The target was a DUF2693 domain-containing protein, or possibly one domain of it: MATNFKNQMRELMKQAWMLVKVYGFSMADAMKQAWQVLKLKAALKKGVVKFFYQKLNGEIRCTWGTLKEDLIPETKGTERKKNDSLITYYDNEKAAFRSFKIANLIKVG

The starting binder was a 124-residue nanobody (VHH): QVQLVESGGGLVQAGGSLTLSCVASGRTSSTYSMGWFRQAPGKEREFVAAISGLGGSTNYADSVKGRFTISRDDAKNTVYLQMNSLKPEETAVYYCAASKLIYGRGREEDYDYWGQGTQVTVSS

Computed backbone of the complex, before any changes:
């Protein structure tokens, strides 16, 4: 319990600082954004999640995505490098993986 | 295509106040974030303030917090910058900018459309 909260807070602060430094968020907005990103990452591992983000062209995408192991295709032959600025998810409607910038996450749920 | 036209610049005494306006026309949207940047003579353009779309939050450079207020009126496609307690070092050309992104933030590269600027001169 306490160890999970410490790790969660450490990850939150790391992401918030990146949002300030790279994307020019205020610290207050960066903290709010980082919380949404953490919540989304956790929810994606548990099942299918509805969320909204802004695509590079400015359009808002509403999507149902997942990273739960039994709901996604086996990933072979390609190791994905960690990218702290992106979330990759399996689009349940399109049956394909997609990525988006965490800076552009709008809403979970 | 969005066109931005700033107005309200001029000469003001140190400690005074001034309100800048920026009218947007063309393919505008209430989801666009809006910002103000400024460029003093011989210096690089710097972030001043931004306001997110959809009635969202505001963001200010540390040097202007508490003295400047950004606001928007989407019905008039206008963004405002209220500047209080002005200092001589705030003499600059002030630029209005618009971004297709909802979140208004201080990253200049995020802004897609720019006005021609309005001069603000603060006398000592």
């Amino acid at each position: 319990m306490a160890t999970n909260f410490k790790n969660q807070m450490r990850e939150l602060m790391k992401q918030a600082w990146m949002l300030v430094k790279v994307y020019g968020f205020s610290m207050a907005d960066a903290m709010k954004q980082a919380w949404q990103v953490l919540k989304l990452k956790a929810a994606l591992k548990k099942g299918v999640v509805k969320f909204f983000y802004q695509k590079l062209n400015g359009e808002i995408r509403c999507t149902w995505g997942t990273l739960k192991e039994d709901l996604i295709p086996e990933t072979k032959g390609t190791e994905r490098k960690k990218n702290d600025s992106l979330i990759t998810y399996y689009d349940n409607e399109k049956a394909a993986f997609r990525s988006f910038k965490i800076a552009n996450l709008i809403k979970v749920g | 295509q969005v066109q931005l036209v700033e107005s309200g610049g001029g000469l003001v005494q140190a400690g005074g106040s001034l309100t800048l306006s920026c009218v947007a026309s063309g393919r505008t949207s209430s989801t666009y974030s809006m910002g103000w940047f400024r460029q003093a003579p011989g210096k690089e353009r710097e972030f001043v303030a931004a306001i997110s779309g959809l009635g969202g939050s505001t963001n200010y450079a540390d040097s202007v917090k508490g003295r400047f207020t950004i606001s928007r009126d989407d019905a008039k496609n206008t963004v405002y910058l209220q500047m209080n307690s002005l200092k001589p070092e705030e003499t600059a050309v002030y630029y209005c900018a618009a971004s297709k992104l909802i979140y208004g933030r201080g990253r200049e590269e995020d802004y897609d459309y720019w006005g021609q600027g309005t001069q603000v001169t603060v006398s000592s």

Residues are numbered sequentially along each chain, not by an antibody scheme. The site centred on the target's Gly24–Phe25–Ser26 loop and the flanking helical residues Tyr23 and Asp29, extending to Gln54 on a strand and to Ala103 and Leu105. The binder met it with Ser57 and Asn59 of CDR2 and with the CDR3 stretch from Lys100 to Arg107. All structures and outcomes described here were computed rather than measured.

G106S, in CDR3, outperformed the starting design in silico. Serine kept the glycine's main-chain hydrogen bond to target Gly24. Elsewhere, binder Tyr103 gained packing and a hydrogen bond with target Gln33, while binder Arg105 lost contact with target Tyr23. Being less flexible than glycine, serine may have steadied the loop. This variant became the running best.

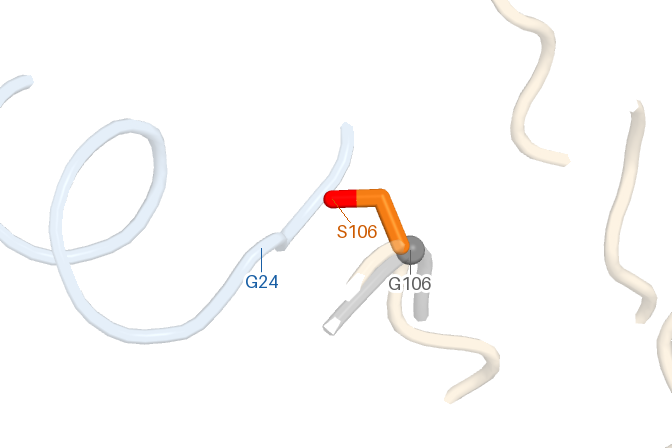
G106S beside target Gly24, with the old side chain in gray, the new one in orange and the target's residues in blue. In every panel, a dashed line is a polar contact in that particular model; the text counts only contacts that most of the models share.

S57F, in CDR2, brought a large predicted loss. Ser57 had formed a hydrogen bond with target Asp29, and the variant could not be placed reliably on the target. Phenylalanine has no hydroxyl to offer, and its bulky, nonpolar ring was probably a poor neighbour for the carboxylate.

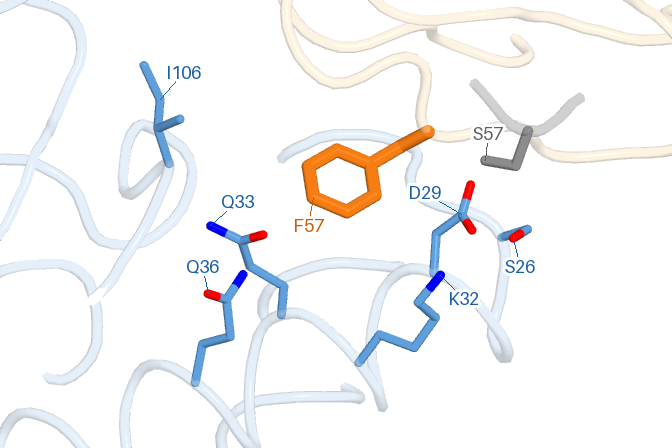
S57F with target Ser26, Asp29, Lys32, Gln33, Gln36 and Ile106.

With G104I, in CDR3, the design fell far below the running best in silico. Gly104 had only grazed target Gly24, yet isoleucine left the binding mode uncertain. The loop may have needed a backbone shape or a close approach that a branched side chain did not allow.

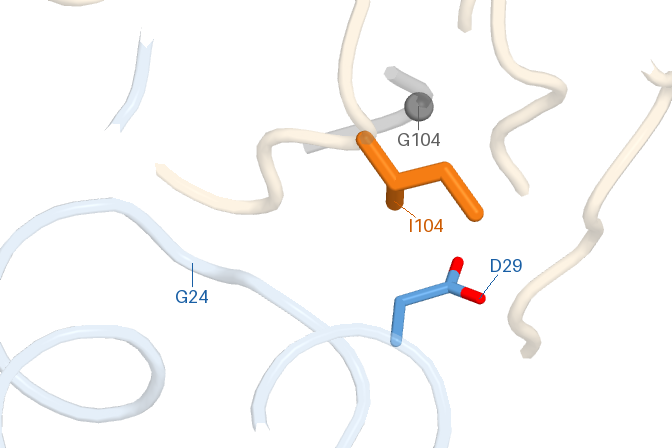
G104I with target Gly24 and Asp29.

R105P, at the next CDR3 position, also underperformed heavily in silico. Arg105 had rested against target Phe25 and formed hydrogen bonds with Asn104 and the backbone of Ala103 on the target. No dependable complex emerged with proline, which lacks arginine's reach and donor groups and also constrains the backbone.

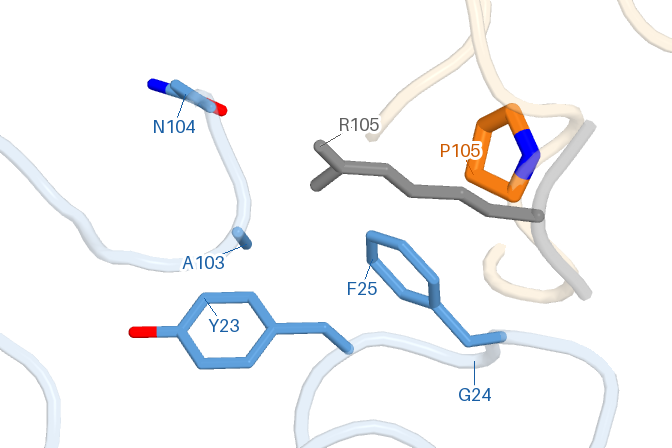
R105P, overlaid on the earlier design's pose, with target Tyr23, Gly24, Phe25, Ala103 and Asn104.

R107Y, in CDR3, gave a predicted gain. Arginine had contacted target Tyr23 and hydrogen-bonded to the Val22 backbone. Tyrosine bonded to the Lys21 backbone instead and lay across Lys21, Val22, Tyr23 and Gly24, so its flat ring and polar tip appeared well suited to this helix end. Binder Ile102 also reached target Ile60, and binder Arg105 regained target Tyr23 while losing its bond to Ala103. The swap joined G106S in the running best.

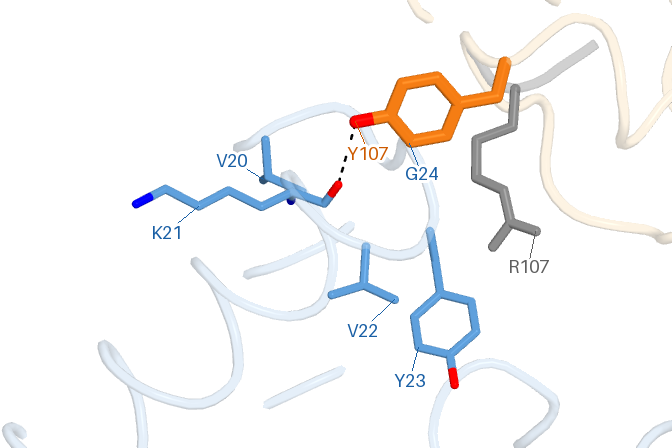
R107Y with target Val20, Lys21, Val22, Tyr23 and Gly24.

K100F, in CDR3, produced a large predicted loss. Phenylalanine retained the lysine's main-chain hydrogen bond to target Gln54 and added packing against target Asn57 and Gly58, while binder Tyr107 lost contact with target Val22. These small shifts did not explain so large a drop, although removing a charged, flexible side chain may have mattered.

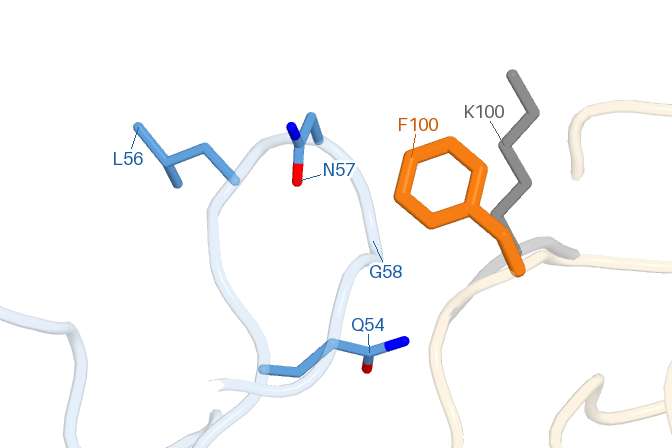
K100F with target Gln54, Leu56, Asn57 and Gly58.

The CDR2 swap N59S strongly underperformed the running best in silico. Asn59 had hydrogen-bonded to the backbone of target Gly24 and leaned on Ser26. Serine lost the bond and only brushed Ser26, suggesting that it was too short to span the gap. Binder Arg105 also lost contact with Gly24.

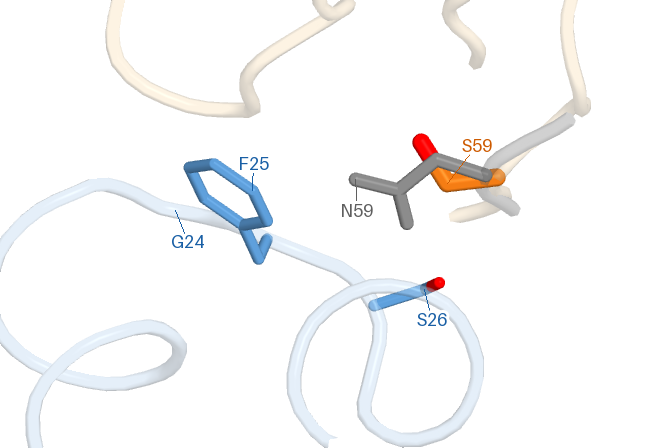
N59S with target Gly24, Phe25 and Ser26.

R105M led to a steep predicted loss. In the running best, Arg105 lay against target Tyr23, Gly24 and Phe25 and hydrogen-bonded to target Asn104. With methionine, the binder's placement became uncertain. A long, flexible side chain was apparently not enough without the charged guanidinium group.

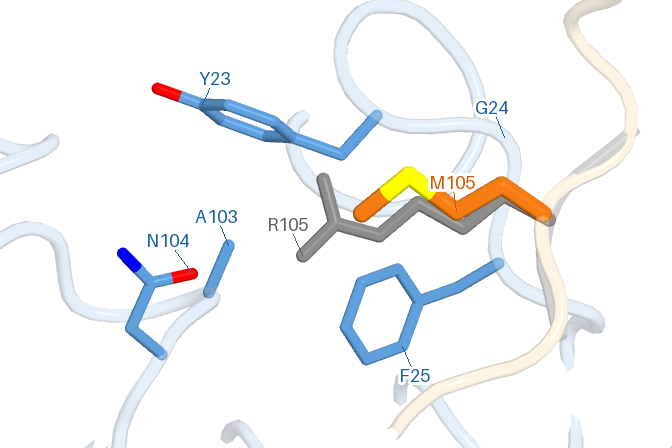
R105M, overlaid on the earlier design's pose, with target Tyr23, Gly24, Phe25, Ala103 and Asn104.

For N59Q, the predicted loss was again large. Glutamine preserved both the hydrogen bond to the target Gly24 backbone and the packing against Ser26. However, binder Tyr103 traded its bond to target Gln33 for one to the target Ile106 backbone, and binder Arg105 lost contact with Gly24. The contacts gave no clear explanation, but together with N59S the result suggested a need for an amide at asparagine's length.

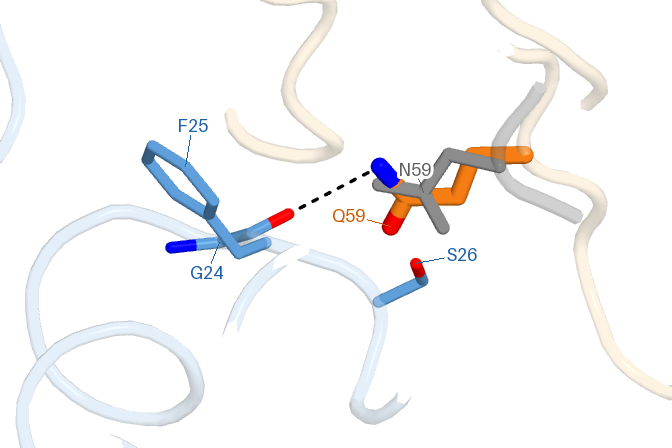
N59Q with target Gly24, Phe25 and Ser26.

Y103V, in CDR3, outperformed the running best in silico. Tyrosine had packed against target Phe25 and Gln33, with hydrogen bonds to Gln33 and the Leu105 backbone. Valine gave up those bonds and sat against Phe25 and Asp29. Contacts also disappeared between binder Ile102 and target Ile60, and between binder Arg105 and target Gly24. The tyrosine's bonds were thus dispensable in the model, and a compact nonpolar group may simply have fitted better beside Phe25. The swap was carried forward with G106S and R107Y.

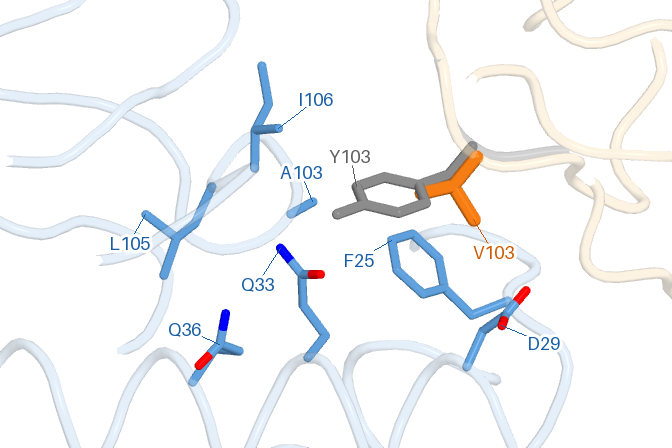
Y103V with target Phe25, Asp29, Gln33, Gln36, Ala103, Leu105 and Ile106.

Y107W resulted in a predicted loss. Tryptophan hydrogen-bonded to the backbone of target Val22 rather than Lys21, and of the stretch tyrosine had covered it packed against only Tyr23 and Gly24. Binder Ile102 regained target Ile60. Like the original arginine, tryptophan missed Lys21, which suggested that tyrosine's shape and hydroxyl position mattered more than ring size.

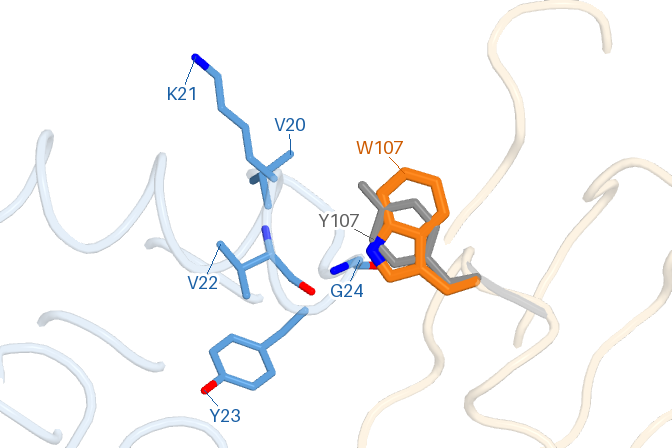
Y107W with target Val20, Lys21, Val22, Tyr23 and Gly24.

In CDR2, S52N underperformed the running best in silico. Ser52 had made only slight contact with target Asp29. Asparagine formed a hydrogen bond to it, but binder Val103 lost its packing against that same residue. The new bond may have come at the cost of crowding a spot already served by binder Ser57 and Val103.

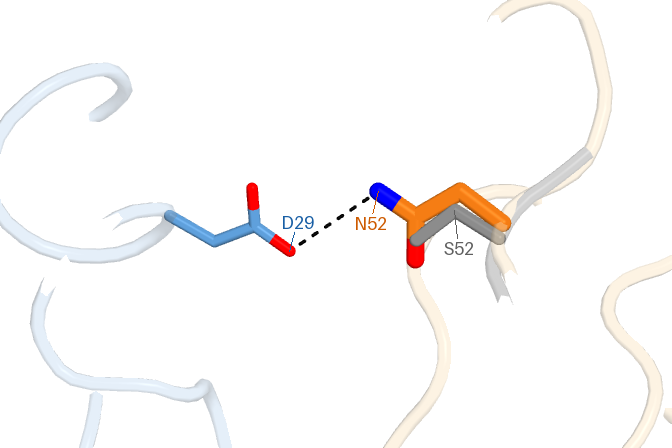
S52N with target Asp29.

R105G caused a large predicted loss. Arg105, whose packing was by then confined to target Phe25, gave way to a glycine that only skimmed target Val22 and Tyr23, and the binder shifted position. Binder Ser57 lost its bond to target Asp29. Binder Asn59 left Ser26 and its Gly24 hydrogen bond, bonding instead to the Val22 backbone and packing against Tyr23 and Gly24. The arginine therefore seemed to help hold the whole binder in register.

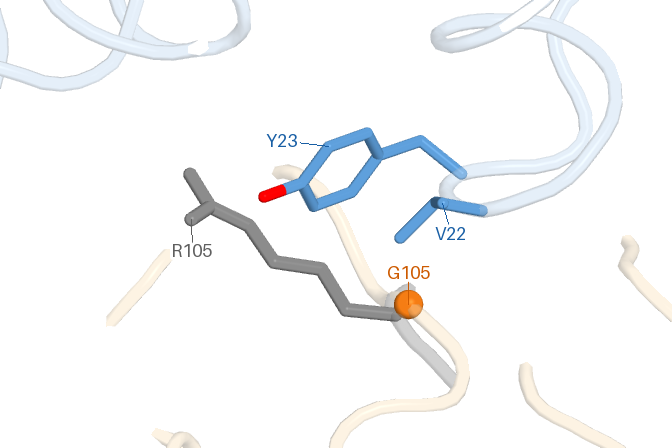
R105G, with the earlier binder overlaid on the variant's pose, beside target Val22 and Tyr23.

The CDR3 variant L101T fell far short of the running best in silico. Leu101 had made only glancing contact with target Gln54 and Asn104, and threonine stayed in marginal contact with Gln54 alone. So small a change at the interface did not account for the result. Leucine's nonpolar bulk may instead have supported the shape of CDR3.

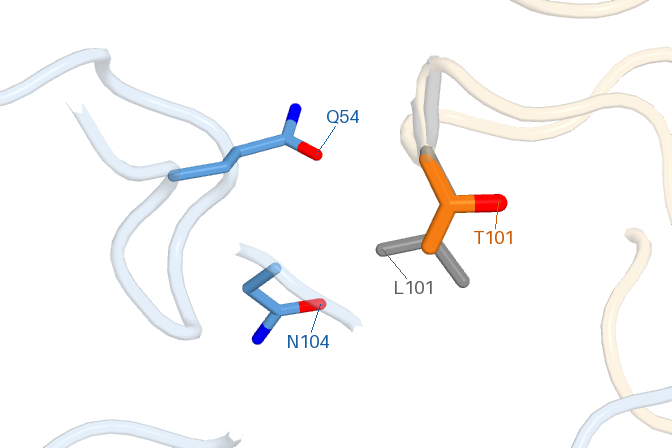
L101T with target Gln54 and Asn104.

A large predicted loss also followed L101S. Where leucine had lightly touched target Gln54 and Asn104, the serine variant yielded no trustworthy arrangement of the two proteins. Both smaller, polar replacements had fared badly, consistent with a structural role for leucine.

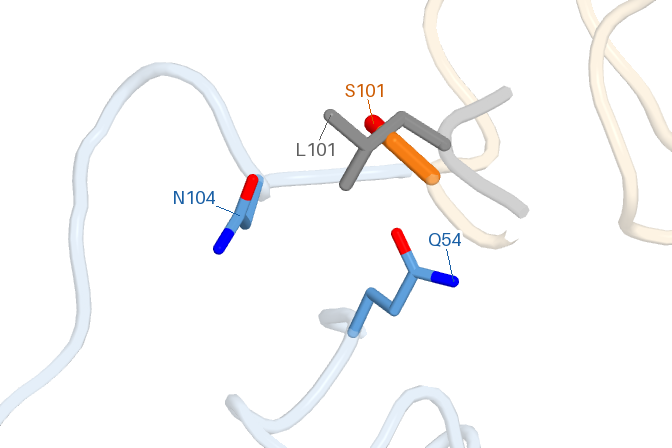
L101S with target Gln54 and Asn104.

R105F underperformed by a wide margin in silico. Arg105 had lain against target Phe25, and although phenylalanine could in principle stack on that ring, no reliable binding mode was found. A rigid, uncharged aromatic group seemed unable to stand in for arginine.

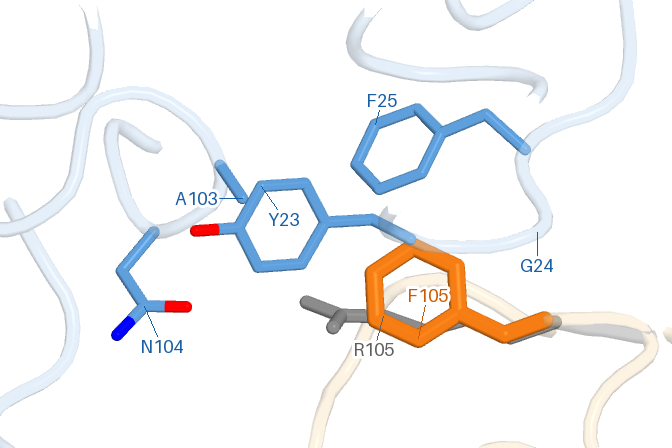
R105F, overlaid on the earlier design's pose, with target Tyr23, Gly24, Phe25, Ala103 and Asn104.

With R105D, the predicted loss was similarly large. The arginine that had packed against target Phe25 became a short, negatively charged residue, and the complex could not be modelled with confidence. Aspartate was probably a poor match for both the aromatic face and the nearby backbone carbonyls.

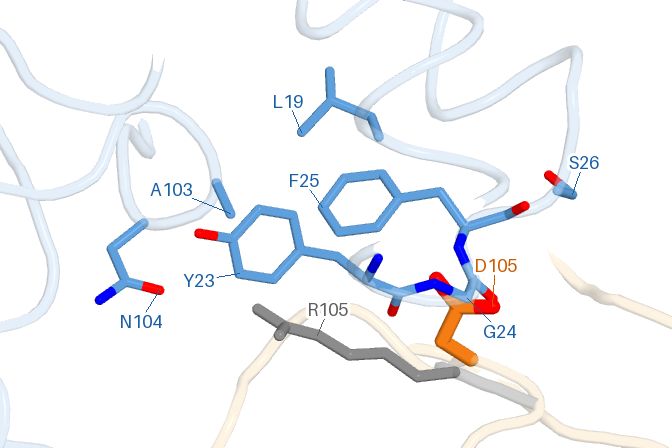
R105D, overlaid on the earlier design's pose, with target Leu19, Tyr23, Gly24, Phe25, Ser26, Ala103 and Asn104.

R105H was far behind the running best in silico. The variant had no well-defined position on the target, so nothing could be identified in place of arginine's contact with target Phe25. Histidine can donate hydrogen bonds, but it is shorter and mostly neutral. Taken together, the swaps here suggested a need for arginine's combination of length, positive charge and a flat polar tip.

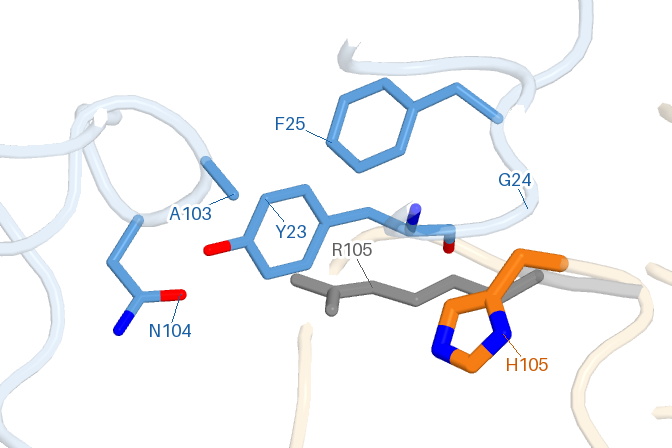
R105H, overlaid on the earlier design's pose, with target Tyr23, Gly24, Phe25, Ala103 and Asn104.

The best design overall carried Y103V, G106S and R107Y. It far outperformed the starting nanobody in silico, and its interface was predicted with confidence. Its sequence was: QVQLVESGGGLVQAGGSLTLSCVASGRTSSTYSMGWFRQAPGKEREFVAAISGLGGSTNYADSVKGRFTISRDDAKNTVYLQMNSLKPEETAVYYCAASKLIVGRSYEEDYDYWGQGTQVTVSS

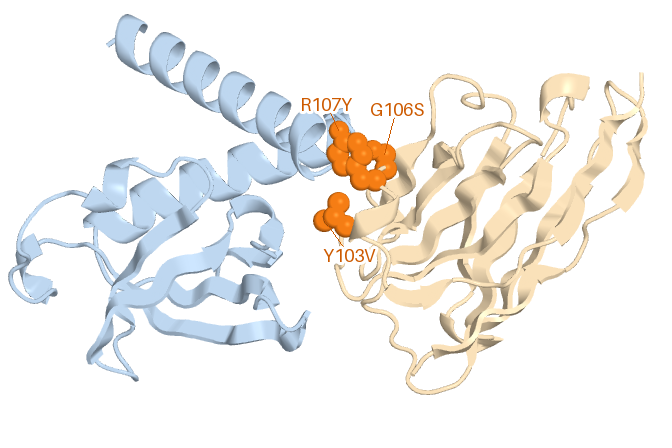
The whole final complex, with the target in pale blue, the binder in pale orange and the side chains that differ from the start as orange spheres.

The predictions favored a binder that gripped the target's Gly24–Phe25–Ser26 loop with both CDR2 and CDR3. In CDR2, this meant a small hydroxyl residue, Ser57, bonded to target Asp29, and the amide of Asn59 bonded to the Gly24 backbone. In CDR3, compact Val103 and long, cationic Arg105 lay against target Phe25. Binder Ser106 bonded to Gly24 through its main chain and, in the final model, its side chain, while the ring of Tyr107 covered target Lys21 to Gly24. The backbones of binder Lys100 and Ile102 held target Gln54, and Ile102, which was never varied, also packed against Gln54 and Ile106.

The predictions disfavored every tested replacement of binder Arg105, a shorter or longer residue at 59, phenylalanine at 57 or 100, and tryptophan at 107. They also favored keeping positions that made little direct contact: small Ser52, nonpolar Leu101 and Gly104 with no side chain. Extra hydrogen bonds or bulk did not by themselves improve predicted binding, which appeared to depend more on matching each side chain's size and polarity to its place on the target.